# Editing a nanobody against a bacterial serine protease

Target, a bacterial serine protease (possibly one domain of it): MKNHGLAALAMFALTAAAPAPGERGAGAFERAMLDGQNEARAAAGVPPLTWDDRLAADAAVWADHIAETGRFEHSTWPRGGDPAGEGENLWMGSRGYFSYAQMVDTWVDEQRYFVDGAMPNLSTTGNWRDVGHYTQIIWRGTTRVGCALASGGDNDFVVCRYSSPGNVMGSRAR

Starting nanobody binder, numbered sequentially rather than by an antibody scheme: DVQLQASGGGSVQAGGSLRLSCVASQNIKRFYETGWYRQVPGSQRERVALIFRDNTHYAGSVEGRFTISRDNAKNSIYLQMNNLKPEDSAVYYCRAISDRQYWGQGTQVTVSS

Here is the predicted structure of the unmutated complex.
């Protein structure tokens, strides 16, 4: 199933009707999101995440919002039904091209700039947002993740939600 | 913010060639995807070509005729278009993706019979 990110094929039939989030979130997507992130966590020396269906449902609401409006932006704080909020990673790329693993790889590749310090001093670039997807993925205090995929216009979008939230000012990732 | 400037469009006869250029205002290494789209008025925009890392992808209608490339030193993305056909006539837009997507303003390509 490594259709080079499903690129080059309109095998999704890229239908006018957006498929239901549950169909896109079935098995293969969930496994790819979880496996890619837990691979990075293992390399970073932190315990694995477990999948959380409520976080995935919250992610789906926001992914659908992005796909419908075309506004690629973080949801407002606090996120979800948790008063403490949910962490959030966002991804966008050409519709139908990327494999699920490649989507996670774009976040994990931020590691090349990562410095193991306390927020906001996590990046060799001087801007923690340059590593913020990666540091959320490896955040030791985070134990659960849920993600969703939606498509709109020229793009696929992924939202992942995390509990507890990472990238906490003054704290270290691991 | 990042700006993309597309150029190189023009009028050619069928069978001709054009080379499109897209110059970014910032280092293009920051983008994990770059590519070209085209749109004919009244139609949906279609993806023509993209680059992700070392991989390229082309729409079936242009494969073998068009070549996308990138020059990091010049902060530029190119589309070499050979053996042009009237159905290639469109406004061509470059796009780049990182923390958000960025679009060039477009450059008109017109291929006459």
């Amino acid at each position: 199933m490594k259709n080079h990110g499903l690129a080059a094929l309109a095998m999704f039939a890229l239908t006018a009707a957006a498929p239901a989030p549950g169909e896109r979130g079935a098995g293969a997507f969930e496994r790819a999101m979880l496996d890619g992130q837990n691979e990075a966590r293992a390399a970073a020396g932190v315990p694995p995440l477990t999948w959380d269906d409520r976080l995935a449902a919250d992610a789906a609401v926001w992914a659908d919002h992005i796909a419908e409006t075309g506004r690629f932006e973080h949801s407002t704080w606090p996120r979800g039904g948790d008063p403490a909020g949910e962490g959030e990673n966002l991804w966008m790329g050409s519709r139908g091209y990327f494999s699920y693993a490649q989507m996670v790889d774009t976040w994990v590749d931020e590691q090349r700039y990562f410095v193991d310090g306390a927020m906001p001093n996590l990046s060799t670039t001087g801007n923690w947002r340059d590593v913020g997807h990666y540091t959320q993925i490896i955040w030791r205090g985070t134990t659960r993740v849920g993600c969703a995929l939606a498509s709109g216009g020229d793009n696929d979008f992924v939202v992942c939600r995390y509990s507890s939230p990472g990238n906490v000012m003054g704290s270290r990732a691991r | 913010d990042v700006q993309l400037q597309a150029s190189g469009g023009g009028s050619v006869q069928a069978g001709g060639s054009l080379r499109l250029s897209c110059v970014a205002s910032q280092n293009i290494k920051r983008f994990y995807e770059t590519g070209w789209y085209r749109q004919v008025p009244g139609s949906q925009r279609e993806r023509v070509a993209l680059i992700f890392r070392d991989n390229t992808h082309y729409a079936g209608s242009v494969e073998g005729r068009f070549t996308i490339s990138r020059d990091n030193a010049k902060n530029s993305i190119y589309l070499q278009m050979n053996n042009l056909k009237p159905e290639d006539s469109a406004v061509y837009y470059c796009r780049a993706i990182s923390d958000r997507q960025y679009w060039g303003q477009g450059t008109q390509v017109t291929v006459s019979s």

All structures and effects on binding here are computed predictions, not measurements.

## 1. Candidate D99E

Would D99E give a better binder than the starting design?

Result: No, an equivalent binder is predicted. The binder's Asp99, in CDR3, only grazes the target's Phe72. Glutamate carries the same charge one carbon farther out and finds no new partner. The starting design remains the current lead.

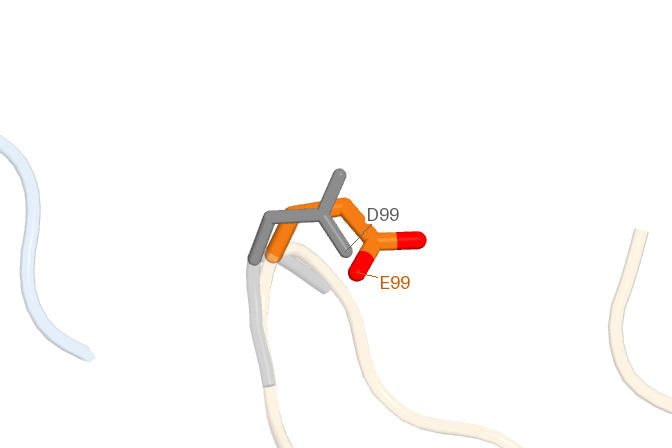
D99E, with no target residue near enough to draw; close-ups show the old side chain in gray, the new in orange and target residues in blue. Here and below, any dashes link polar atoms that lie close in one sampled model; the text follows the consensus of the predictions, so the two can differ.

## 2. Candidate E33Q

Does the E33Q variant bind more or less avidly than the current lead?

Result: Far less avidly, by prediction. Glu33, in the binder's CDR1, hydrogen-bonds to the backbone and side chain of the target's Ser94 and packs against Ser94 and Phe98. Glutamine keeps only the Phe98 contact. The pose shifts, and binder framework contacts with the target's Arg95 and Asp154 disappear. Since the size hardly changes, the charged carboxylate, a strong hydrogen-bond acceptor, is probably what matters. The edit is dropped.

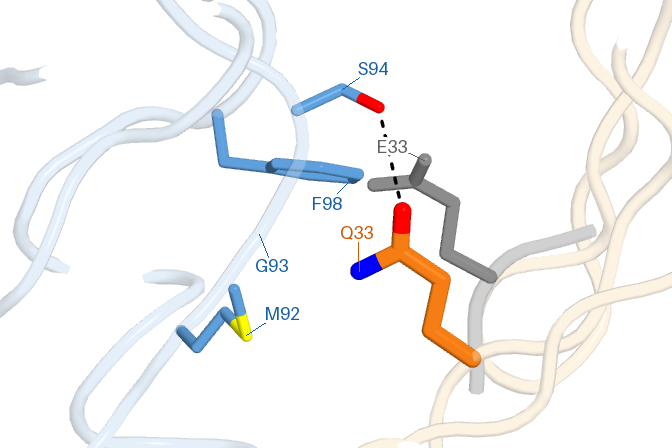
E33Q beside the target's Met92, Gly93, Ser94 and Phe98.

## 3. Candidate H57V

Is H57V worth making?

Result: Not for binding; no change is expected. In the binder's CDR2, valine rests against the target's Tyr97 as histidine did. The pose moves, and binder framework residues Tyr37 and Arg45 let go of the target's Asp154, with Tyr37 also losing its hydrogen bond to Ser94. These contacts appear dispensable. His57 stays.

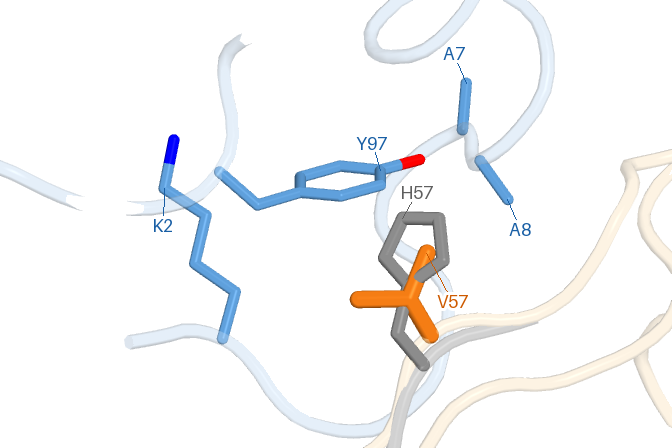
H57V with the target's Lys2, Ala7, Ala8 and Tyr97.

## 4. Candidate K29D

Does K29D improve recognition of the target?

Result: Yes, recognition is predicted to improve. Lys29, in the binder's CDR1, has no stable partner, whereas Asp29 hydrogen-bonds through its backbone to the target's Arg112. Swapping a positive charge for a negative one may ease the approach to that arginine. The binder's Tyr32 also gains packing on the target's Phe98, although framework bonds to the target's Ser94, Arg95 and Asp154 are lost. This candidate becomes the current lead.

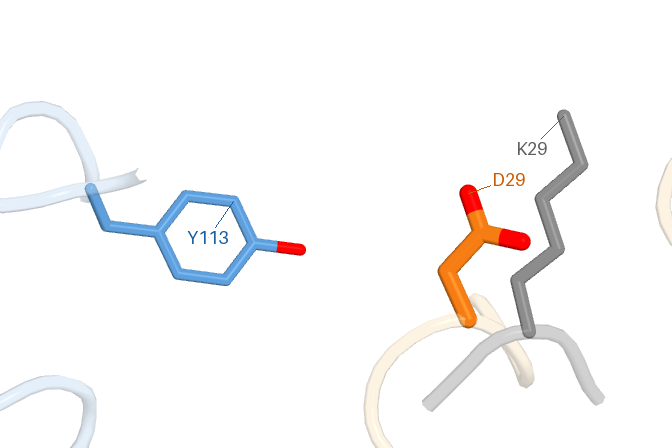
K29D near the target's Tyr113.

## 5. Candidate Y32H

Would adding Y32H give a better binder?

Result: No, the prediction is an equivalent binder. Tyr32, in the binder's CDR1, nestles against the target's Trp91, Phe98 and Thr106 and hydrogen-bonds to the Met92 backbone. Histidine, another flat ring with a polar group, does all of this too. The binder's Arg47 stops packing on the target's Ser94 at no evident cost. Tyr32 is retained.

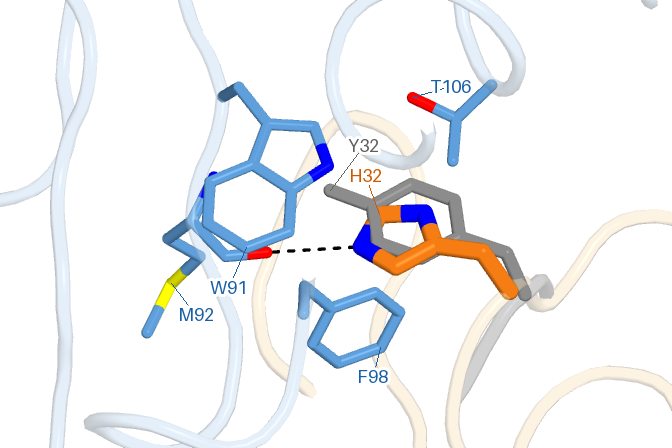
Y32H among the target's Trp91, Met92, Phe98 and Thr106.

## 6. Candidate L50K

Does L50K make binding more or less avid?

Result: Much less avid, in the model. The binder's Leu50, in CDR2, lies against the target's Tyr97. Lysine touches Tyr97 and Ser94, but the binder's Phe52 loses Tyr97 and its Arg47 loses packing on Ser94. A plausible cause is the cost of putting a charge into a hydrophobic contact. Leu50 stays.

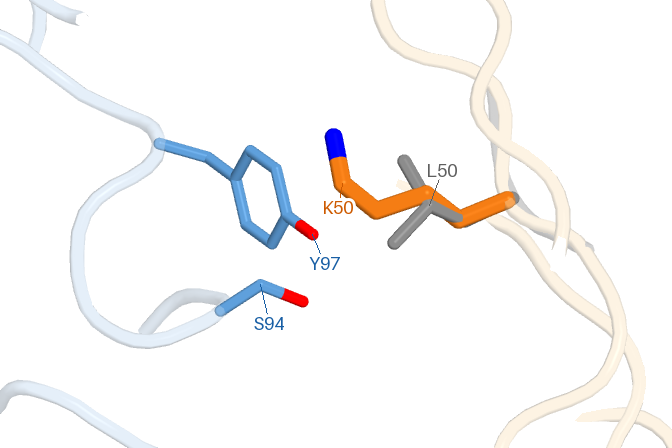
L50K by the target's Ser94 and Tyr97, with the old binder laid onto the new pose.

## 7. Candidate F52I

Is F52I a worthwhile edit?

Result: Probably, yes. A gain in binding is predicted. At this CDR2 position, isoleucine packs against the target's Tyr97 and Phe98 just as phenylalanine did, while the binder's Arg47 gives up packing on Ser94. The contacts do not explain the gain, though a smaller branched side chain may fit these rings more comfortably. The current lead is now K29D/F52I.

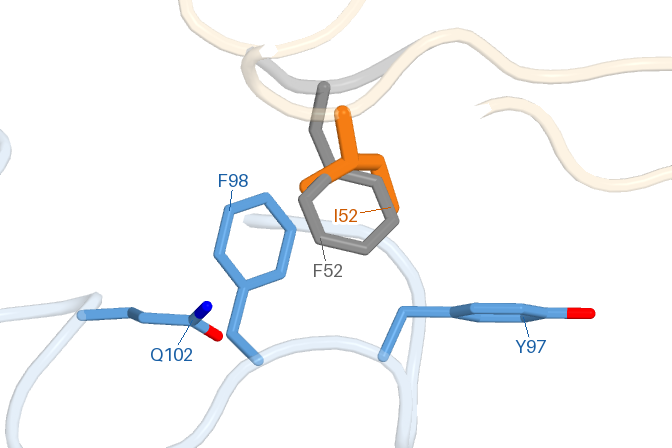
F52I beside the target's Tyr97, Phe98 and Gln102.

## 8. Candidate E33K

Is the target better recognized with E33K?

Result: No, predicted recognition worsens sharply. The binder's Glu33 accepts hydrogen bonds from the target's Ser94, which lysine, a positively charged donor, cannot do. The variant has no reliable modelled pose, so its contacts are unknown. Glu33 is kept.

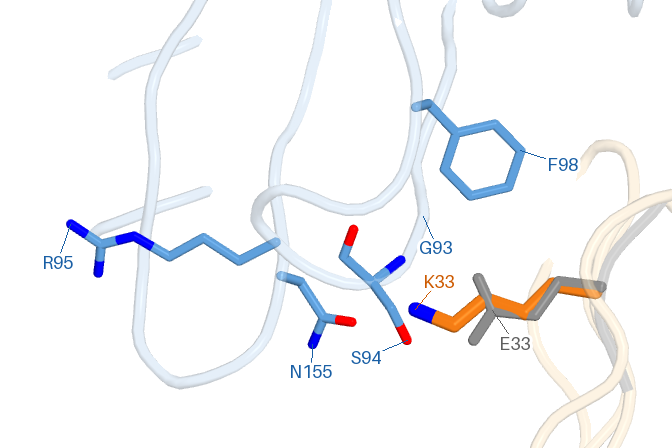
E33K laid onto the earlier design's pose, with the target's Gly93, Ser94, Arg95, Phe98 and Asn155.

## 9. Candidate Y32T

Would Y32T yield a better binder than the current lead?

Result: No, a far worse one is predicted. Of the binder's Tyr32 contacts, threonine preserves only that with the target's Thr106, and the pose shifts. It has a hydroxyl, but seems too short to reach Trp91, Phe98 or the Met92 backbone. The edit is set aside.

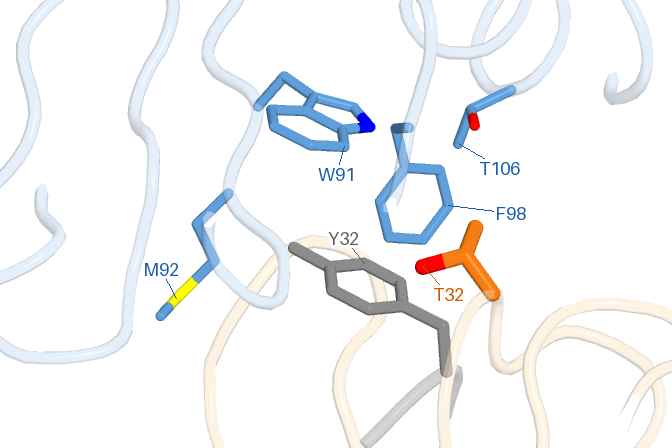
Y32T with the target's Trp91, Met92, Phe98 and Thr106.

## 10. Candidate Y32G

Does the Y32G variant hold the target more or less avidly?

Result: Far less avidly, as computed. Without a side chain, binder position 32 merely brushes the target's Phe98, losing Trp91, Thr106 and the bond to Met92. In the altered pose the binder's Asp29 gains a hydrogen bond to the target's Tyr113, which apparently cannot make up for the missing ring. The current lead stands.

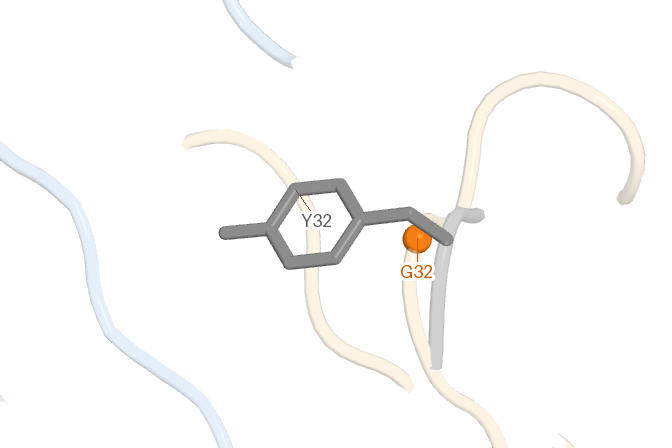
Y32G, with the old binder laid onto the new pose and no target residue near enough to draw.

## 11. Candidate Y32R

Is Y32R worth adopting?

Result: Probably not; binding is predicted to fall steeply. Arginine reproduces tyrosine's contacts with the target's Trp91, Met92, Phe98 and Thr106, so lost partners at this position are not the explanation. The pose shifts, and the binder's Arg47 loses a hydrogen bond to the target's Asp154 backbone. Given that histidine is tolerated, the site may prefer a largely neutral ring to a flexible, charged chain. Tyr32 remains.

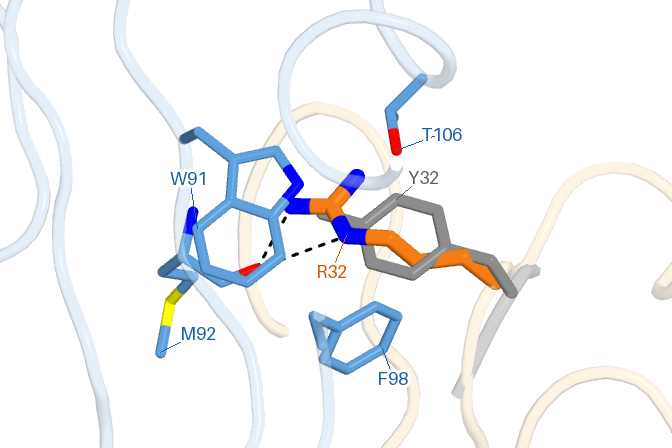
Y32R among the target's Trp91, Met92, Phe98 and Thr106, with the old binder laid onto the new pose.

## 12. Candidate E33I

Does E33I confer improved recognition?

Result: No, recognition is expected to be much worse. Isoleucine might suit the target's Phe98, but its side chain cannot hydrogen-bond to Ser94 as the binder's Glu33 does. No dependable pose emerges, and the edit is discarded.

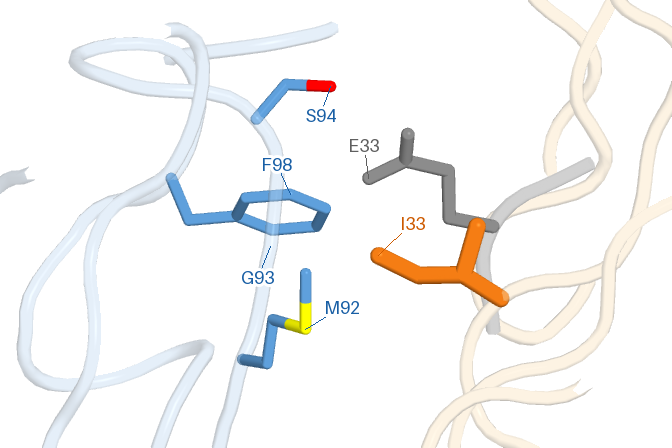
E33I near the target's Met92, Gly93, Ser94 and Phe98.

## 13. Candidate D99Q

Would D99Q make for a better binder?

Result: No, a comparable binder is predicted. Where the binder's Asp99 skims the target's Phe72, glutamine, in a shifted pose, hydrogen-bonds to the target's Glu110 and Asp130 backbone. Such bonds may do little more than replace bonds to water. Asp99 stays.

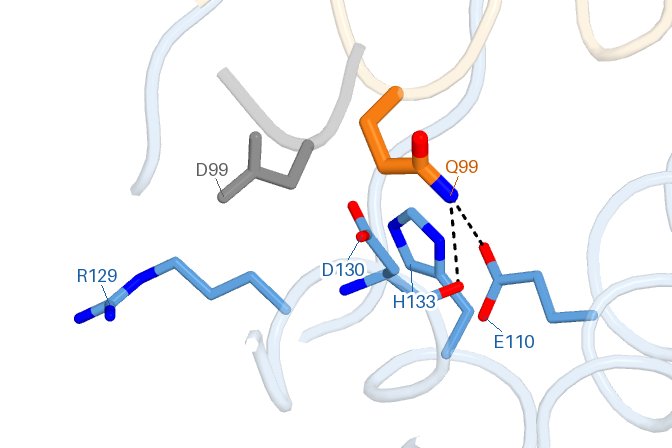
D99Q with the target's Glu110, Arg129, Asp130 and His133.

## 14. Candidate R95L

Is binding more or less avid with R95L?

Result: Less avid, according to the prediction. The binder's Arg95, in CDR3, hydrogen-bonds to the target's Ser94 and Asn155. Leucine, shorter and nonpolar, makes no lasting contact. The pose moves, and the binder's Leu50 parts from the target's Tyr97, suggesting that the arginine helps seat the binder. It is retained.

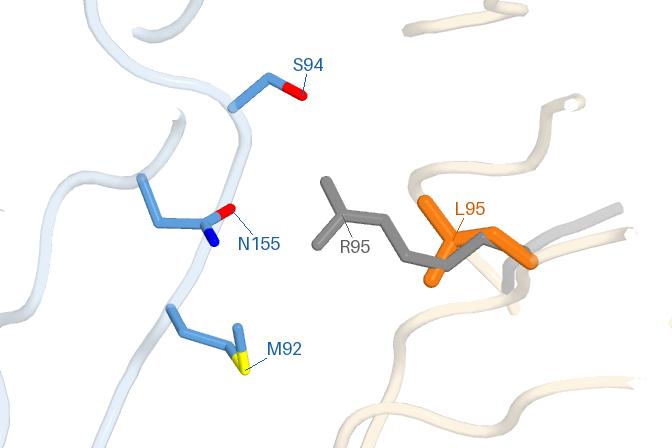
R95L near the target's Met92, Ser94 and Asn155.

## 15. Candidate E33T

Is there a case for making E33T?

Result: Probably not; a large drop in binding is predicted, with no trustworthy pose. Threonine can hydrogen-bond, but is short and uncharged. Like glutamine, lysine and isoleucine, it lacks the carboxylate that seems to anchor the binder to the target's Ser94. Glu33 stays.

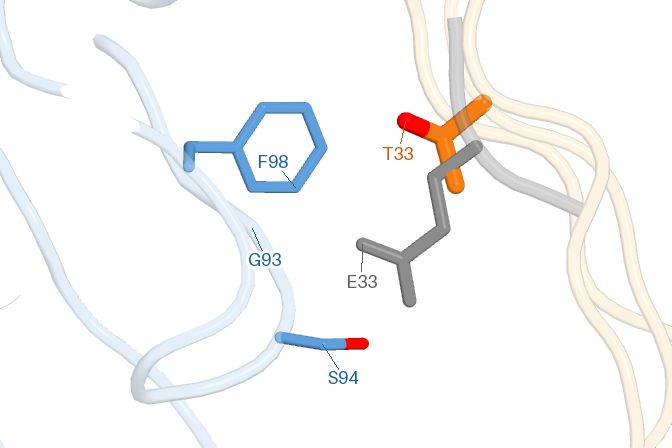
E33T beside the target's Gly93, Ser94 and Phe98.

## 16. Candidate R53L

Does R53L improve recognition of the protease?

Result: No; predicted recognition is essentially unaffected. The binder's Arg53, in CDR2, forms a salt bridge with the target's Asp109. Leucine instead packs on the target's Phe98 and Gln102, perhaps offsetting the lost bridge. The binder's Arg47 also loses its bond to the target's Asp154 backbone. The current lead is unchanged.

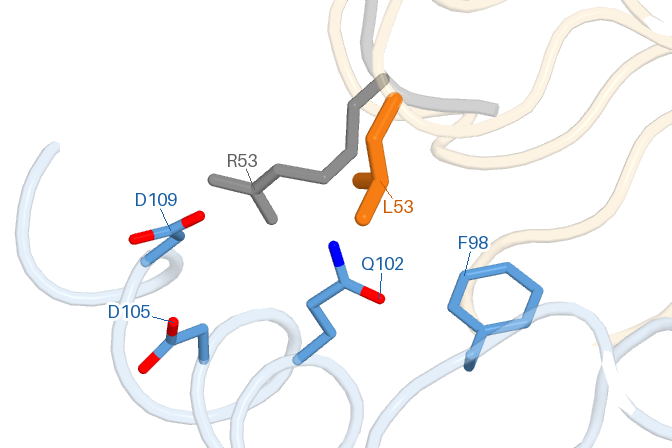
R53L with the target's Phe98, Gln102, Asp105 and Asp109.

## What this target wants from a binder

The best design is K29D/F52I, predicted to bind far better than the start, with a confidently modelled interface.

Final sequence: DVQLQASGGGSVQAGGSLRLSCVASQNIDRFYETGWYRQVPGSQRERVALIIRDNTHYAGSVEGRFTISRDNAKNSIYLQMNNLKPEDSAVYYCRAISDRQYWGQGTQVTVSS

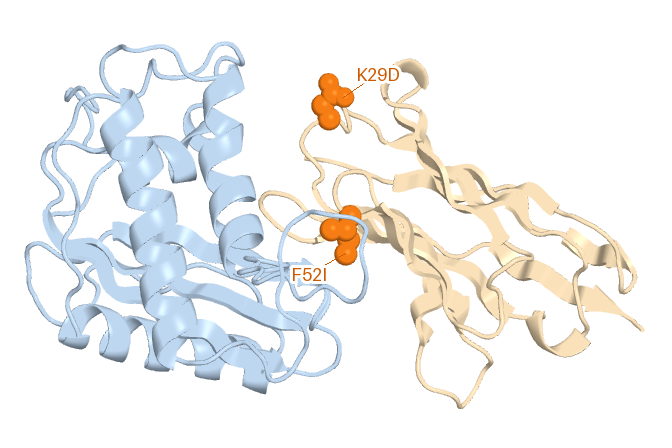
The final complex, with the target in pale blue, the binder in pale orange and the side chains changed by K29D/F52I as orange spheres.

The predictions favor a binder built around the target's stretch from Trp91 to Phe98. The target's Ser94 is best met by glutamate at binder position 33, supported by the binder's Arg95, which also reaches Asn155. Binder position 32 calls for a ring with a polar group, tyrosine or histidine, that packs on the target's Trp91, Phe98 and Thr106 and bonds to the Met92 backbone.

Around the target's Tyr97 and Phe98, the predictions favor branched hydrophobic side chains: leucine at binder position 50 and isoleucine at 52. Near the target's Arg112, they prefer aspartate to lysine at binder position 29. Binder positions 53, 57 and 99 tolerate the edits tried without benefiting.

The edits to avoid, on these predictions, are removing the binder's Glu33 carboxylate, putting a small residue or arginine at 32, placing lysine at 50, and trading the binder's Arg95 for a nonpolar side chain.